Biochemist: The target is a DUF3168 domain-containing protein from Anaerotignum: MLQNDLYQLLAKTGLDVYFYQTEEPVSPPYVVYLRDGTASWGSDDRNFIRKDSYIVEFYSVKQDAENQGKIETLLDSAGINYTTVESYLQDEGLYMVAFYFDIVRKV

The starting antibody Fv, with heavy (HC) and light (LC) chains each numbered sequentially, is: VH: QITLKESGPTLVKPTQTLTLTCTVSGFSLTDYIVHWIRQPPGKALEWLGVIHPNGHKNYNAAFMSRLTITKDNSKNQVVLTMNNMDPVDTATYYCARMDTTTSILDYWGQGTLVTVSS VL: DIQMTQSPSSLSASVGDRVTITCKASQDIKEYVAWYQQKPGKAPKLLIYDADIRATGVPDRFSGSGYGTDFTFTISSLQPEDIATYFCQQNKLYPFTFGQGTKLEIK

The predicted pose of the binder on its target:
Amino acid sequence: MLQNDLYQLLAKTGLDVYFYQTEEPVSPPYVVYLRDGTASWGSDDRNFIRKDSYIVEFYSVKQDAENQGKIETLLDSAGINYTTVESYLQDEGLYMVAFYFDIVRKV
Amino acid sequence: QITLKESGPTLVKPTQTLTLTCTVSGFSLTDYIVHWIRQPPGKALEWLGVIHPNGHKNYNAAFMSRLTITKDNSKNQVVLTMNNMDPVDTATYYCARMDTTTSILDYWGQGTLVTVSS
Amino acid sequence: DIQMTQSPSSLSASVGDRVTITCKASQDIKEYVAWYQQKPGKAPKLLIYDADIRATGVPDRFSGSGYGTDFTFTISSLQPEDIATYFCQQNKLYPFTFGQGTKLEIK
């Protein structure tokens, strides 16, 4: 698996992709990604491997299996194991699917 | 080799519009977010905004009403336009590339000093 | 916006001294802090990211630590070429924000 450029991977869906929470409302559907921490391990006194945790949030006005499937296909093809949490954001009027996963890189 | 270089006028009169061009080399604007940051003399850096590979922009709210960032992918150019310049806008202006995996500003241009005075 | 407060504003030390600079974030930014060196008339140069990872080619006398809101940058043995201004930056959320800097001088 390439150490990666998560933005470029997500952009292959054709959806608008944003780093972090957007400051202004944007038109659904769209994707936001966030870093959710790192973990390290390796030999004593040095870190050789980093694991970066990410949250990818897919927002849509209605349930949108087609675009959700594009994200799933790209993560699968990149060899990324993920879990999902689906919810309806009552106050915003939006469906949200959150994808949780890690990417391992050598440091 | 990854490089960014800012170019444009070094002197601007109050109320005029500033246009700066960031010319990049060694990477594609279709792959990386480019930031504009400025540094008033003797003061902290101020983040102005970004343009994403797909053309979407995020602006610092403090500058949003007079700031526009655009790009031309084929010319490897990112353009900053700031309207209604004031002497307080005197600063060195930088463009920088963000690594999209780590969100760090890993390469910076050399910067260009823009002076706003009558 | 996340405010980054840095101390001290200036520092004078001898070659070989251990130098420590601190940065405090106004809210939890996990490990998402970077440290830069800026020499007069030059662009900032990245030294440390994710609080404790040295950027490629950065000498190991430079180090960082911290999590949450309190961060530390250290030069273990000051060299003459380390004369510069050093500053922290949070890269958790837009707008990215910077500490006001610490001017480091050699006695």
């Amino acid at each position: 698996m390439l150490q990666n450029d998560l933005y470029q991977l997500l952009a292959k869906t054709g959806l608008d992709v944003y780093f972090y929470q957007t400051e202004e409302p944007v038109s659904p559907p769209y994707v936001v990604y966030l870093r959710d921490g790192t973990a390290s391990w390796g030999s004593d006194d040095r870190n050789f491997i980093r694991k970066d945790s990410y949250i990818v949030e897919f927002y849509s006005v209605k349930q949108d299996a087609e675009n959700q499937g594009k994200i799933e296909t790209l993560l699968d093809s990149a060899g990324i194991n993920y879990t999902t949490v689906e919810s309806y954001l009552q106050d915003e009027g939006l469906y949200m699917v959150a994808f949780y996963f890690d990417i391992v890189r050598k440091v | 080799q990854i490089t960014l270089k800012e170019s444009g006028p070094t002197l601007v009169k109050p109320t005029q519009t500033l246009t700066l061009t960031c010319t990049v080399s060694g990477f594609s604007l279709t792959d990386y977010i480019v930031h504009w940051i400025r540094q008033p003399p003797g003061k902290a850096l101020e983040w102005l905004g970004v343009i994403h590979p797909n053309g979407h922009k995020n602006y610092n709210a403090a500058f949003m009403s007079r700031l526009t960032i655009t790009k031309d992918n084929s010319k490897n150019q990112v353009v900053l336009t700031m309207n209604n310049m004031d002497p307080v806008d005197t600063a060195t202006y930088y463009c920088a590339r963000m690594d999209t995996t780590t969100s760090i500003l890993d390469y910076w241009g050399q910067g260009t000093l823009v002076t706003v005075s009558s | 916006d996340i405010q980054m407060t840095q101390s001290p504003s200036s520092l004078s030390a001898s070659v070989g001294d251990r130098v420590t600079i601190t940065c405090k974030a106004s809210q939890d930014i996990k490990e998402y802090v970077a440290w830069y060196q800026q020499k007069p008339g030059k662009a900032p140069k990245l030294l440390i990211y994710d609080a404790d990872i040295r950027a490629t080619g950065v000498p190991d006398r430079f180090s960082g630590s911290g999590y949450g809101t309190d961060f530390t940058f250290t030069i273990s043995s000051l060299q003459p070429e380390d004369i510069a201004t050093y500053f922290c930056q949070q890269n958790k959320l837009y707008p990215f924000t910077f500490g006001q800097g610490t001017k480091l001088e050699i006695k």

Structural biologist: Every structure and binding outcome here is computed, not measured.

Biochemist: HC Asp31 grazes target Gln8, LC Tyr32 contacts target Arg35 and Gly37, and LC Tyr94 rests against target Phe19 and Tyr20. Does HC Asp31Glu + LC Tyr32Asp + LC Tyr94Asn make a better binder?

Structural biologist: No, a poorer one is predicted, with no reliable pose. Losing both rings probably costs packing.

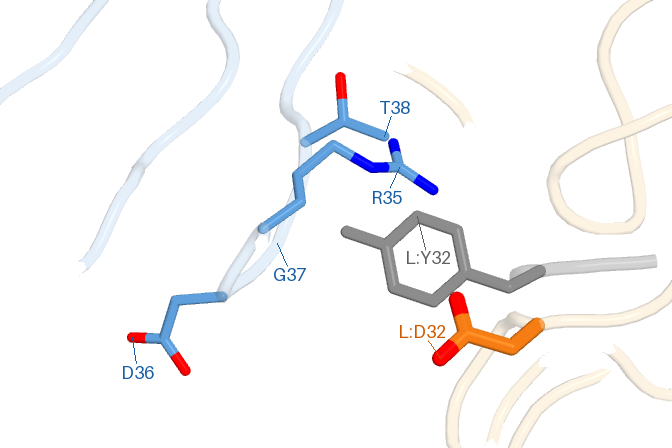
LC Tyr32Asp beside target Arg35 and Gly37, with the old side chain gray, the new orange and target residues blue. Dashes in these pictures mark polar contacts in a single prediction; the text follows the consensus of the predictions, so the two can differ.

Biochemist: How does LC Asp52Glu + LC Tyr94Phe + LC Phe96Arg affect the bound state? The first position has no steady contact; the others touch target Phe19, the last only lightly.

Structural biologist: It is predicted to be destabilised. No dependable pose emerges, but arginine may suit that aromatic patch poorly.

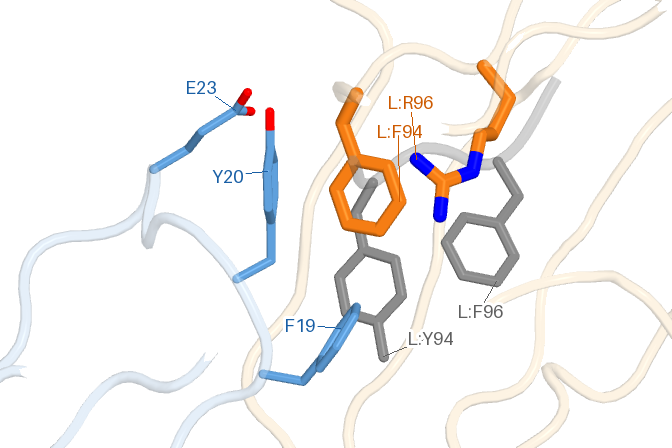
LC Tyr94Phe + LC Phe96Arg near target Phe19 and Tyr20.

Biochemist: HC His56 lies against target Tyr18, and LC Glu31 hydrogen-bonds to target Thr38. Does HC His56Val + LC Glu31Asp leave affinity intact?

Structural biologist: No, predicted affinity drops. The geometry is uncertain, though the shorter aspartate might not reach its partner.

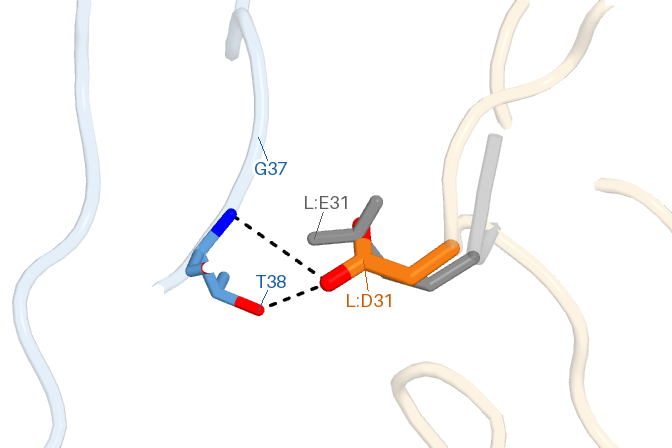
LC Glu31Asp beside target Gly37 and Thr38.

Biochemist: How is binding affected by HC Asp31Ser + HC Ser103Asp? The original aspartate brushes target Gln8, and the serine target Phe19 and Arg35.

Structural biologist: Negatively, in the prediction, with no trustworthy pose to explain why.

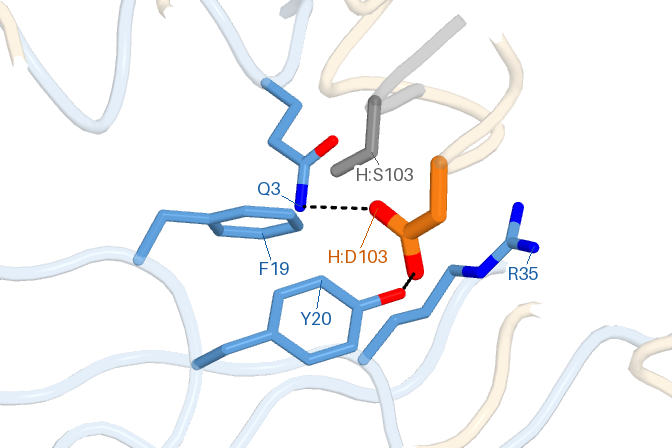
HC Ser103Asp near target Phe19 and Arg35.

Biochemist: HC His52 skims target Tyr18 and Phe19, while LC Leu93 leans on target Tyr20. Tell me if HC His52Tyr + LC Leu93Gly compromises binding.

Structural biologist: It strengthens predicted binding, and this becomes the parent sequence. The tyrosine packs against target Tyr18 and hydrogen-bonds to the Phe19 backbone, while HC Asn54 gains bonds to target Asp16 and Tyr18. These gains plausibly outweigh the lost leucine packing.

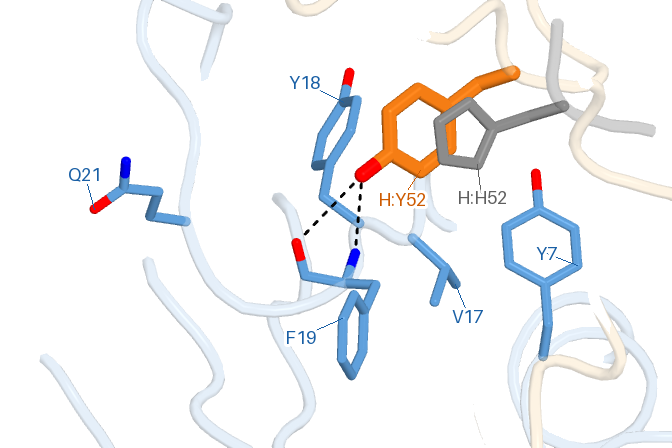
HC His52Tyr beside target Tyr18 and Phe19.

Biochemist: Say whether HC His56Arg + LC Tyr32Phe raises binding. The histidine touches target Tyr18, Glu24 and Val26; the tyrosine bonds to target Gly37's backbone.

Structural biologist: It does in the model, giving the next parent sequence. Arginine forms a salt bridge with target Asp16. Phenylalanine loses the hydrogen bond but covers target Arg35 through Gly37, suggesting the ring suffices.

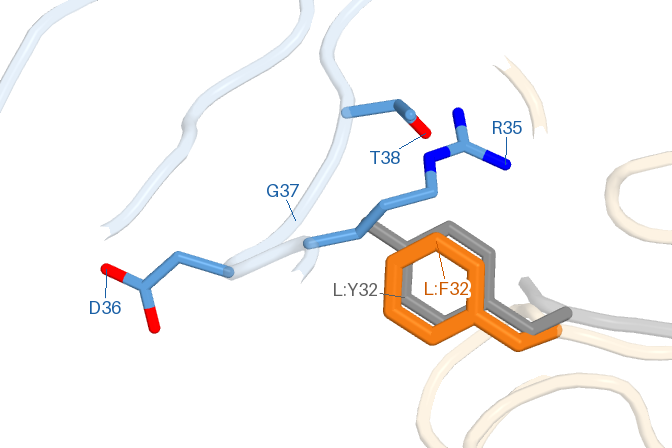
LC Tyr32Phe beside target Arg35, Asp36 and Gly37.

Biochemist: Is HC Arg56Tyr + HC Thr100Val a better binder? It replaces that bridging arginine and a threonine bonded to target Asp5 and Tyr33.

Structural biologist: No, it is predicted to be far poorer. Both replacements pack against target tyrosines, but the salt bridge and threonine's hydrogen bonds disappear, probably a bad exchange.

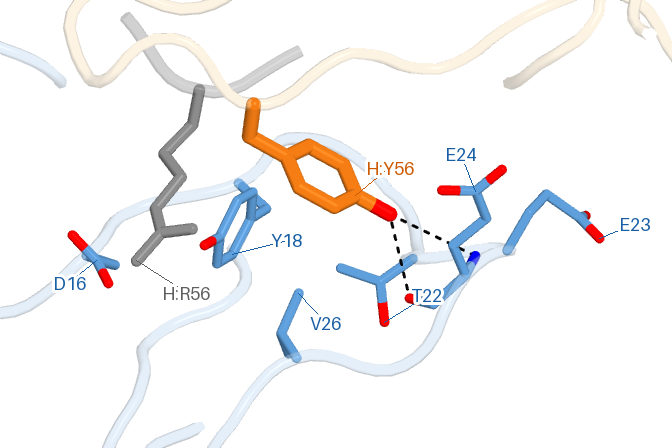
HC Arg56Tyr near target Asp16, Tyr18 and Glu24.

Biochemist: What does HC Tyr52Val + HC Asn54Lys + HC Asn58Leu do to the bound state? The first two positions bond to target Phe19 and Asp16; the third grazes target Gln21 and Thr22.

Structural biologist: The modelled complex is greatly destabilised. Without a reliable pose, I can only suspect lost ring packing and hydrogen bonds.

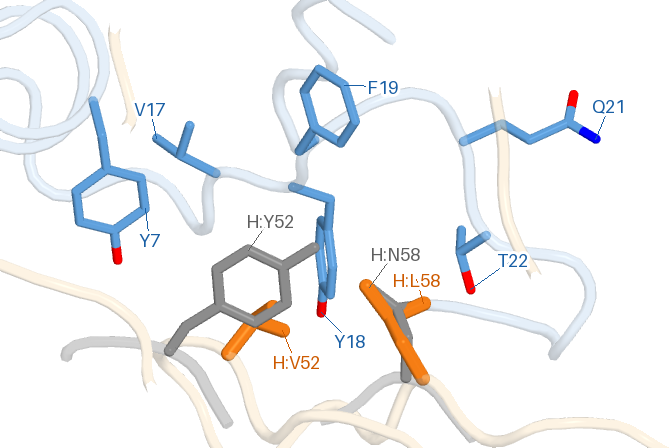
HC Asn58Leu + HC Tyr52Val, laid onto the parent's pose, near target Tyr18, Phe19 and Gln21.

Biochemist: Does affinity survive HC Arg56His + HC Asn58Leu, replacing target Asp16's salt-bridge partner and that lightly engaged asparagine?

Structural biologist: Computed affinity drops. Leucine lies along target Gln21 through Glu23 and histidine retains target Tyr18, apparently too little to repay the lost bridge.

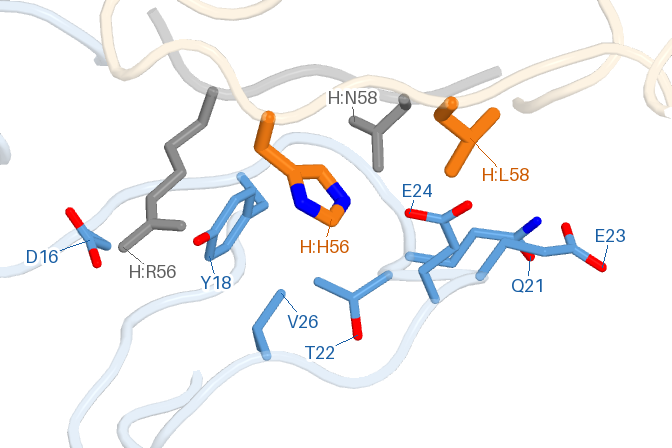
HC Asn58Leu + HC Arg56His near target Asp16, Tyr18 and Thr22.

Biochemist: How does binding respond to HC Asn54Asp + HC Arg56Glu? Both original residues engage target Asp16.

Structural biologist: Very negatively, by prediction. Despite hydrogen bonds to target Tyr7 and Tyr18, both carboxylates sit near target Asp16 and probably repel it.

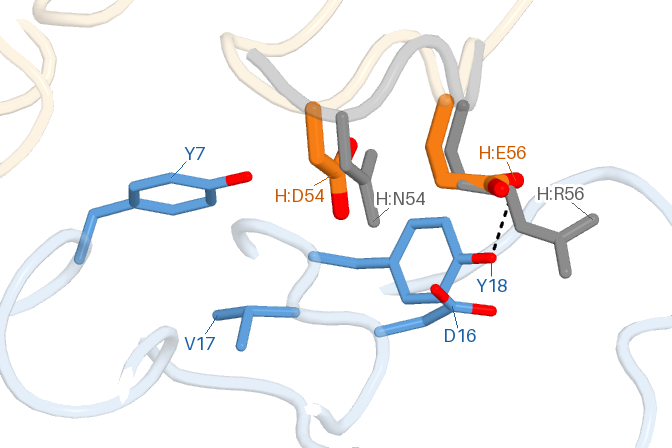
HC Arg56Glu + HC Asn54Asp around target Asp16 and Tyr18.

Biochemist: Tell me if HC Arg56Glu + HC Asn58Asp + LC Ile53Leu compromises binding. Besides the bridging arginine and loose asparagine, it changes an isoleucine touching target Arg50.

Structural biologist: Yes, predicted binding is compromised. Aspartate bonds to target Glu23's backbone and leucine additionally reaches target Val107, but glutamate again faces target Asp16, the likely liability.

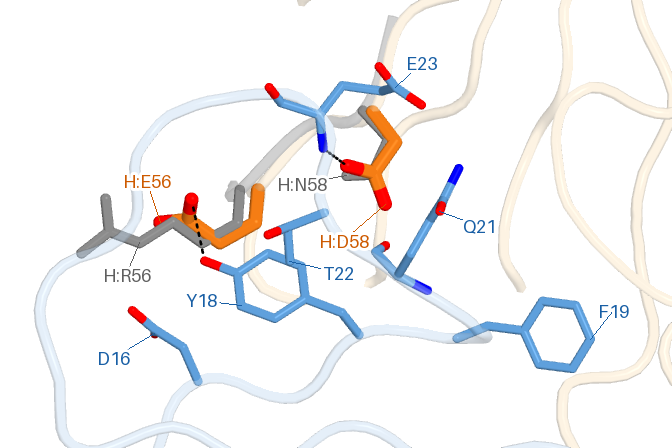
HC Asn58Asp + HC Arg56Glu near target Asp16, Thr22 and Glu23.

Biochemist: HC Asn54 bonds to target Asp16, HC Asn58 skims target Thr22, and HC Met98 meets target Phe19. Does HC Asn54Tyr + HC Asn58Gln + HC Met98Leu raise binding?

Structural biologist: No, it sharply lowers expected binding. Tyrosine contacts target Ala11 instead, glutamine packs against target Thr22, and leucine finds no steady partner. Losing the asparagine's bond to target Asp16 may contribute.

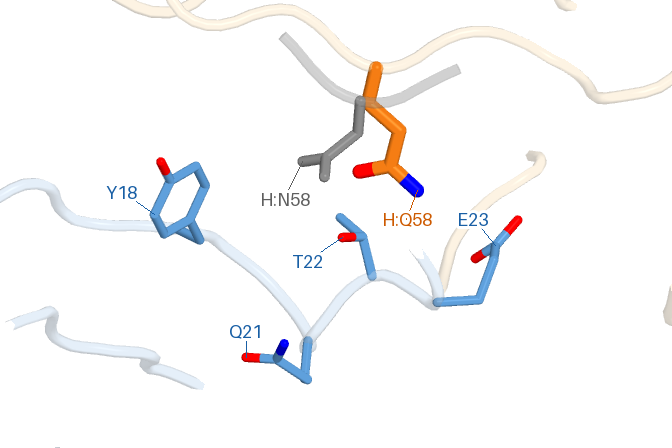
HC Asn58Gln beside target Gln21 and Thr22.

Biochemist: HC Thr102's backbone bonds to target Arg35, and HC Ser103 now rests on target Phe19. Is HC Thr102Ser + HC Ser103Arg a better binder?

Structural biologist: No, a much poorer one is predicted. The bond from HC position 102 disappears. Arginine bonds to target Arg35's backbone but brings two positive charges together, probably unfavourably.

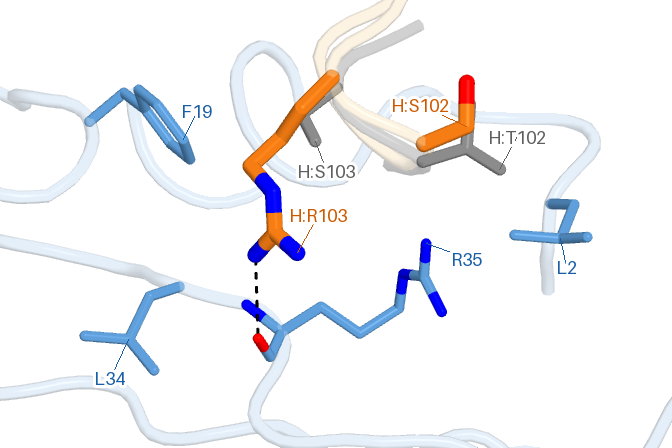
HC Ser103Arg + HC Thr102Ser near target Phe19 and Arg35.

Biochemist: How would you characterise the bound state with HC Asn58Asp + HC Ser103Phe, at the positions neighbouring target Thr22 and Phe19?

Structural biologist: Strongly destabilised, in the model. Aspartate touches target Glu23, and phenylalanine spreads over target Phe19 and Tyr33 through Arg35. Those added contacts don't explain the decline, though HC Arg56 loses packing against target Asp16.

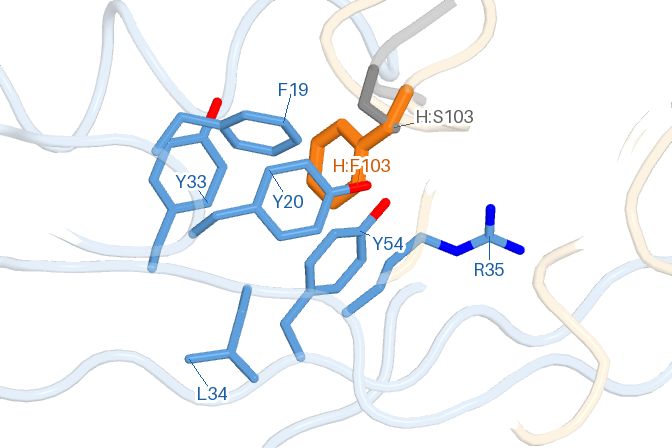
HC Ser103Phe among target Phe19, Tyr33 and Arg35.

Biochemist: Does HC Arg56Asn + HC Thr100Gly + HC Ser103Pro leave affinity intact? Arginine pairs with target Asp16, threonine contacts target Asp5, Tyr7 and Tyr33, and serine touches target Phe19.

Structural biologist: Predicted affinity actually increases greatly, making this the parent sequence. Asparagine hydrogen-bonds to target Asp16 and Tyr18, glycine's backbone bonds to target Asp5 and Tyr33, and proline meets target Phe19. Flexible glycine and rigid proline may shape the loop favourably, though this design cannot separate the three mutations.

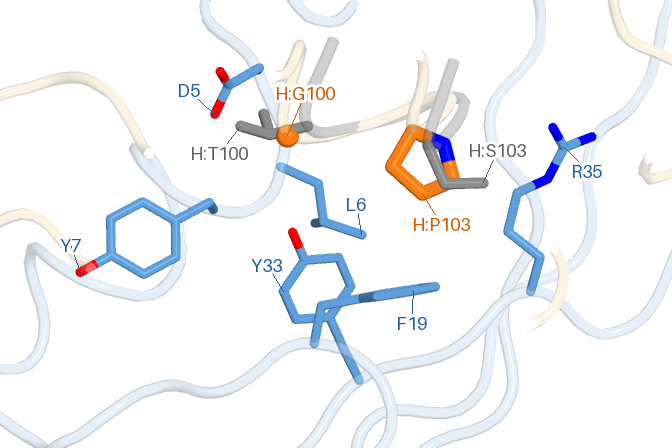
HC Thr100Gly + HC Ser103Pro near target Asp5, Phe19 and Tyr33.

Biochemist: How is binding affected by HC Tyr52His + HC Asn56His? It replaces that asparagine and the tyrosine touching target Tyr7, Tyr18 and Phe19.

Structural biologist: Negatively, as modelled. Both histidines touch target Tyr18, but their predecessors' hydrogen bonds are missing, a plausible cause.

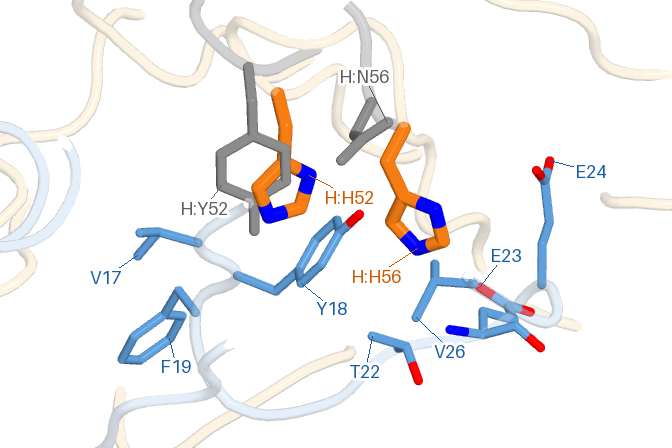
HC Asn56His + HC Tyr52His near target Tyr18, Phe19 and Glu24.

Biochemist: Tell me if HC Tyr52His + HC Asn56His + HC Gly100Thr compromises binding, also replacing the glycine bonded to target Asp5 and Tyr33.

Structural biologist: Yes, predicted binding suffers severely, although HC His52 bonds to target Phe19's backbone here. Threonine contacts target Asn4, Tyr7 and Tyr33 but lacks the Asp5 bond. Only this mutation differs from the preceding design, suggesting glycine itself matters.

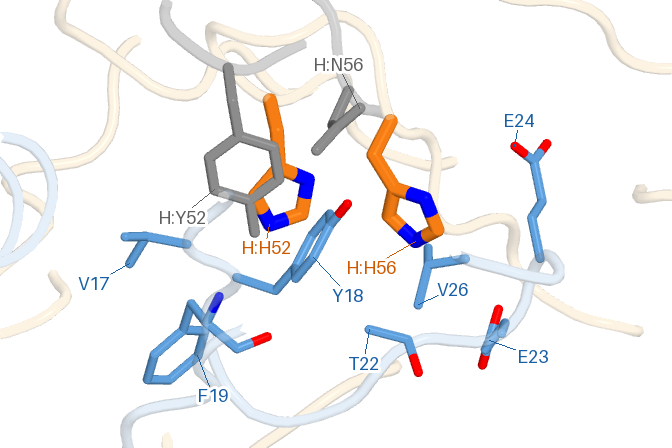
HC Asn56His + HC Tyr52His beside target Tyr18, Phe19 and Glu23.

Biochemist: Which design ranks highest overall?

Structural biologist: The one carrying HC His52Tyr + HC His56Asn + HC Thr100Gly + HC Ser103Pro + LC Tyr32Phe + LC Leu93Gly, predicted to bind far better than the start: VH: QITLKESGPTLVKPTQTLTLTCTVSGFSLTDYIVHWIRQPPGKALEWLGVIYPNGNKNYNAAFMSRLTITKDNSKNQVVLTMNNMDPVDTATYYCARMDGTTPILDYWGQGTLVTVSS VL: DIQMTQSPSSLSASVGDRVTITCKASQDIKEFVAWYQQKPGKAPKLLIYDADIRATGVPDRFSGSGYGTDFTFTISSLQPEDIATYFCQQNKGYPFTFGQGTKLEIK

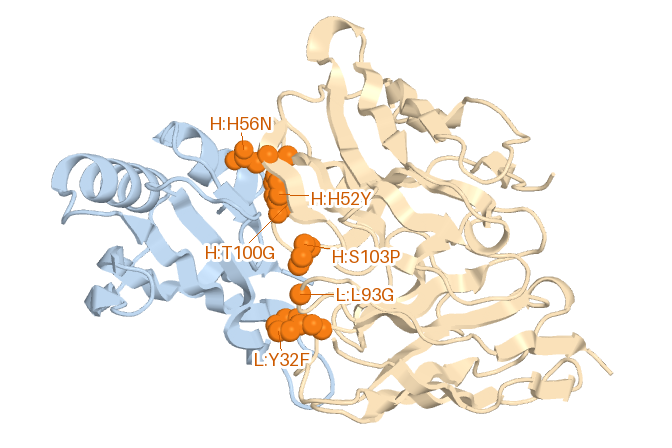
The whole final complex, target pale blue and binder pale orange, with side chains differing from the start as orange spheres.

Biochemist: What does this target want from a binder?

Structural biologist: The predictions favour an aromatic HC Tyr52 against target Tyr7 and Tyr18, with neutral hydrogen-bonding asparagines at HC 54, 56 and 58 serving target Asp16, Tyr18 and the Gln21–Thr22 backbone. They favour HC Gly100 in a loop that bonds through its backbone, and compact HC Pro103 against target Phe19. Rings at LC 32 and 94 cover target Arg35 and Phe19 respectively, while LC Lys30 and LC Asp50 form salt bridges with target Asp36 and Arg35.

Because mutations come in groups, individual preferences remain inferences. Still, the predictions argue against acids near target Asp16, charged or bulky residues at HC 103, and stripping away the interface's aromatic rings.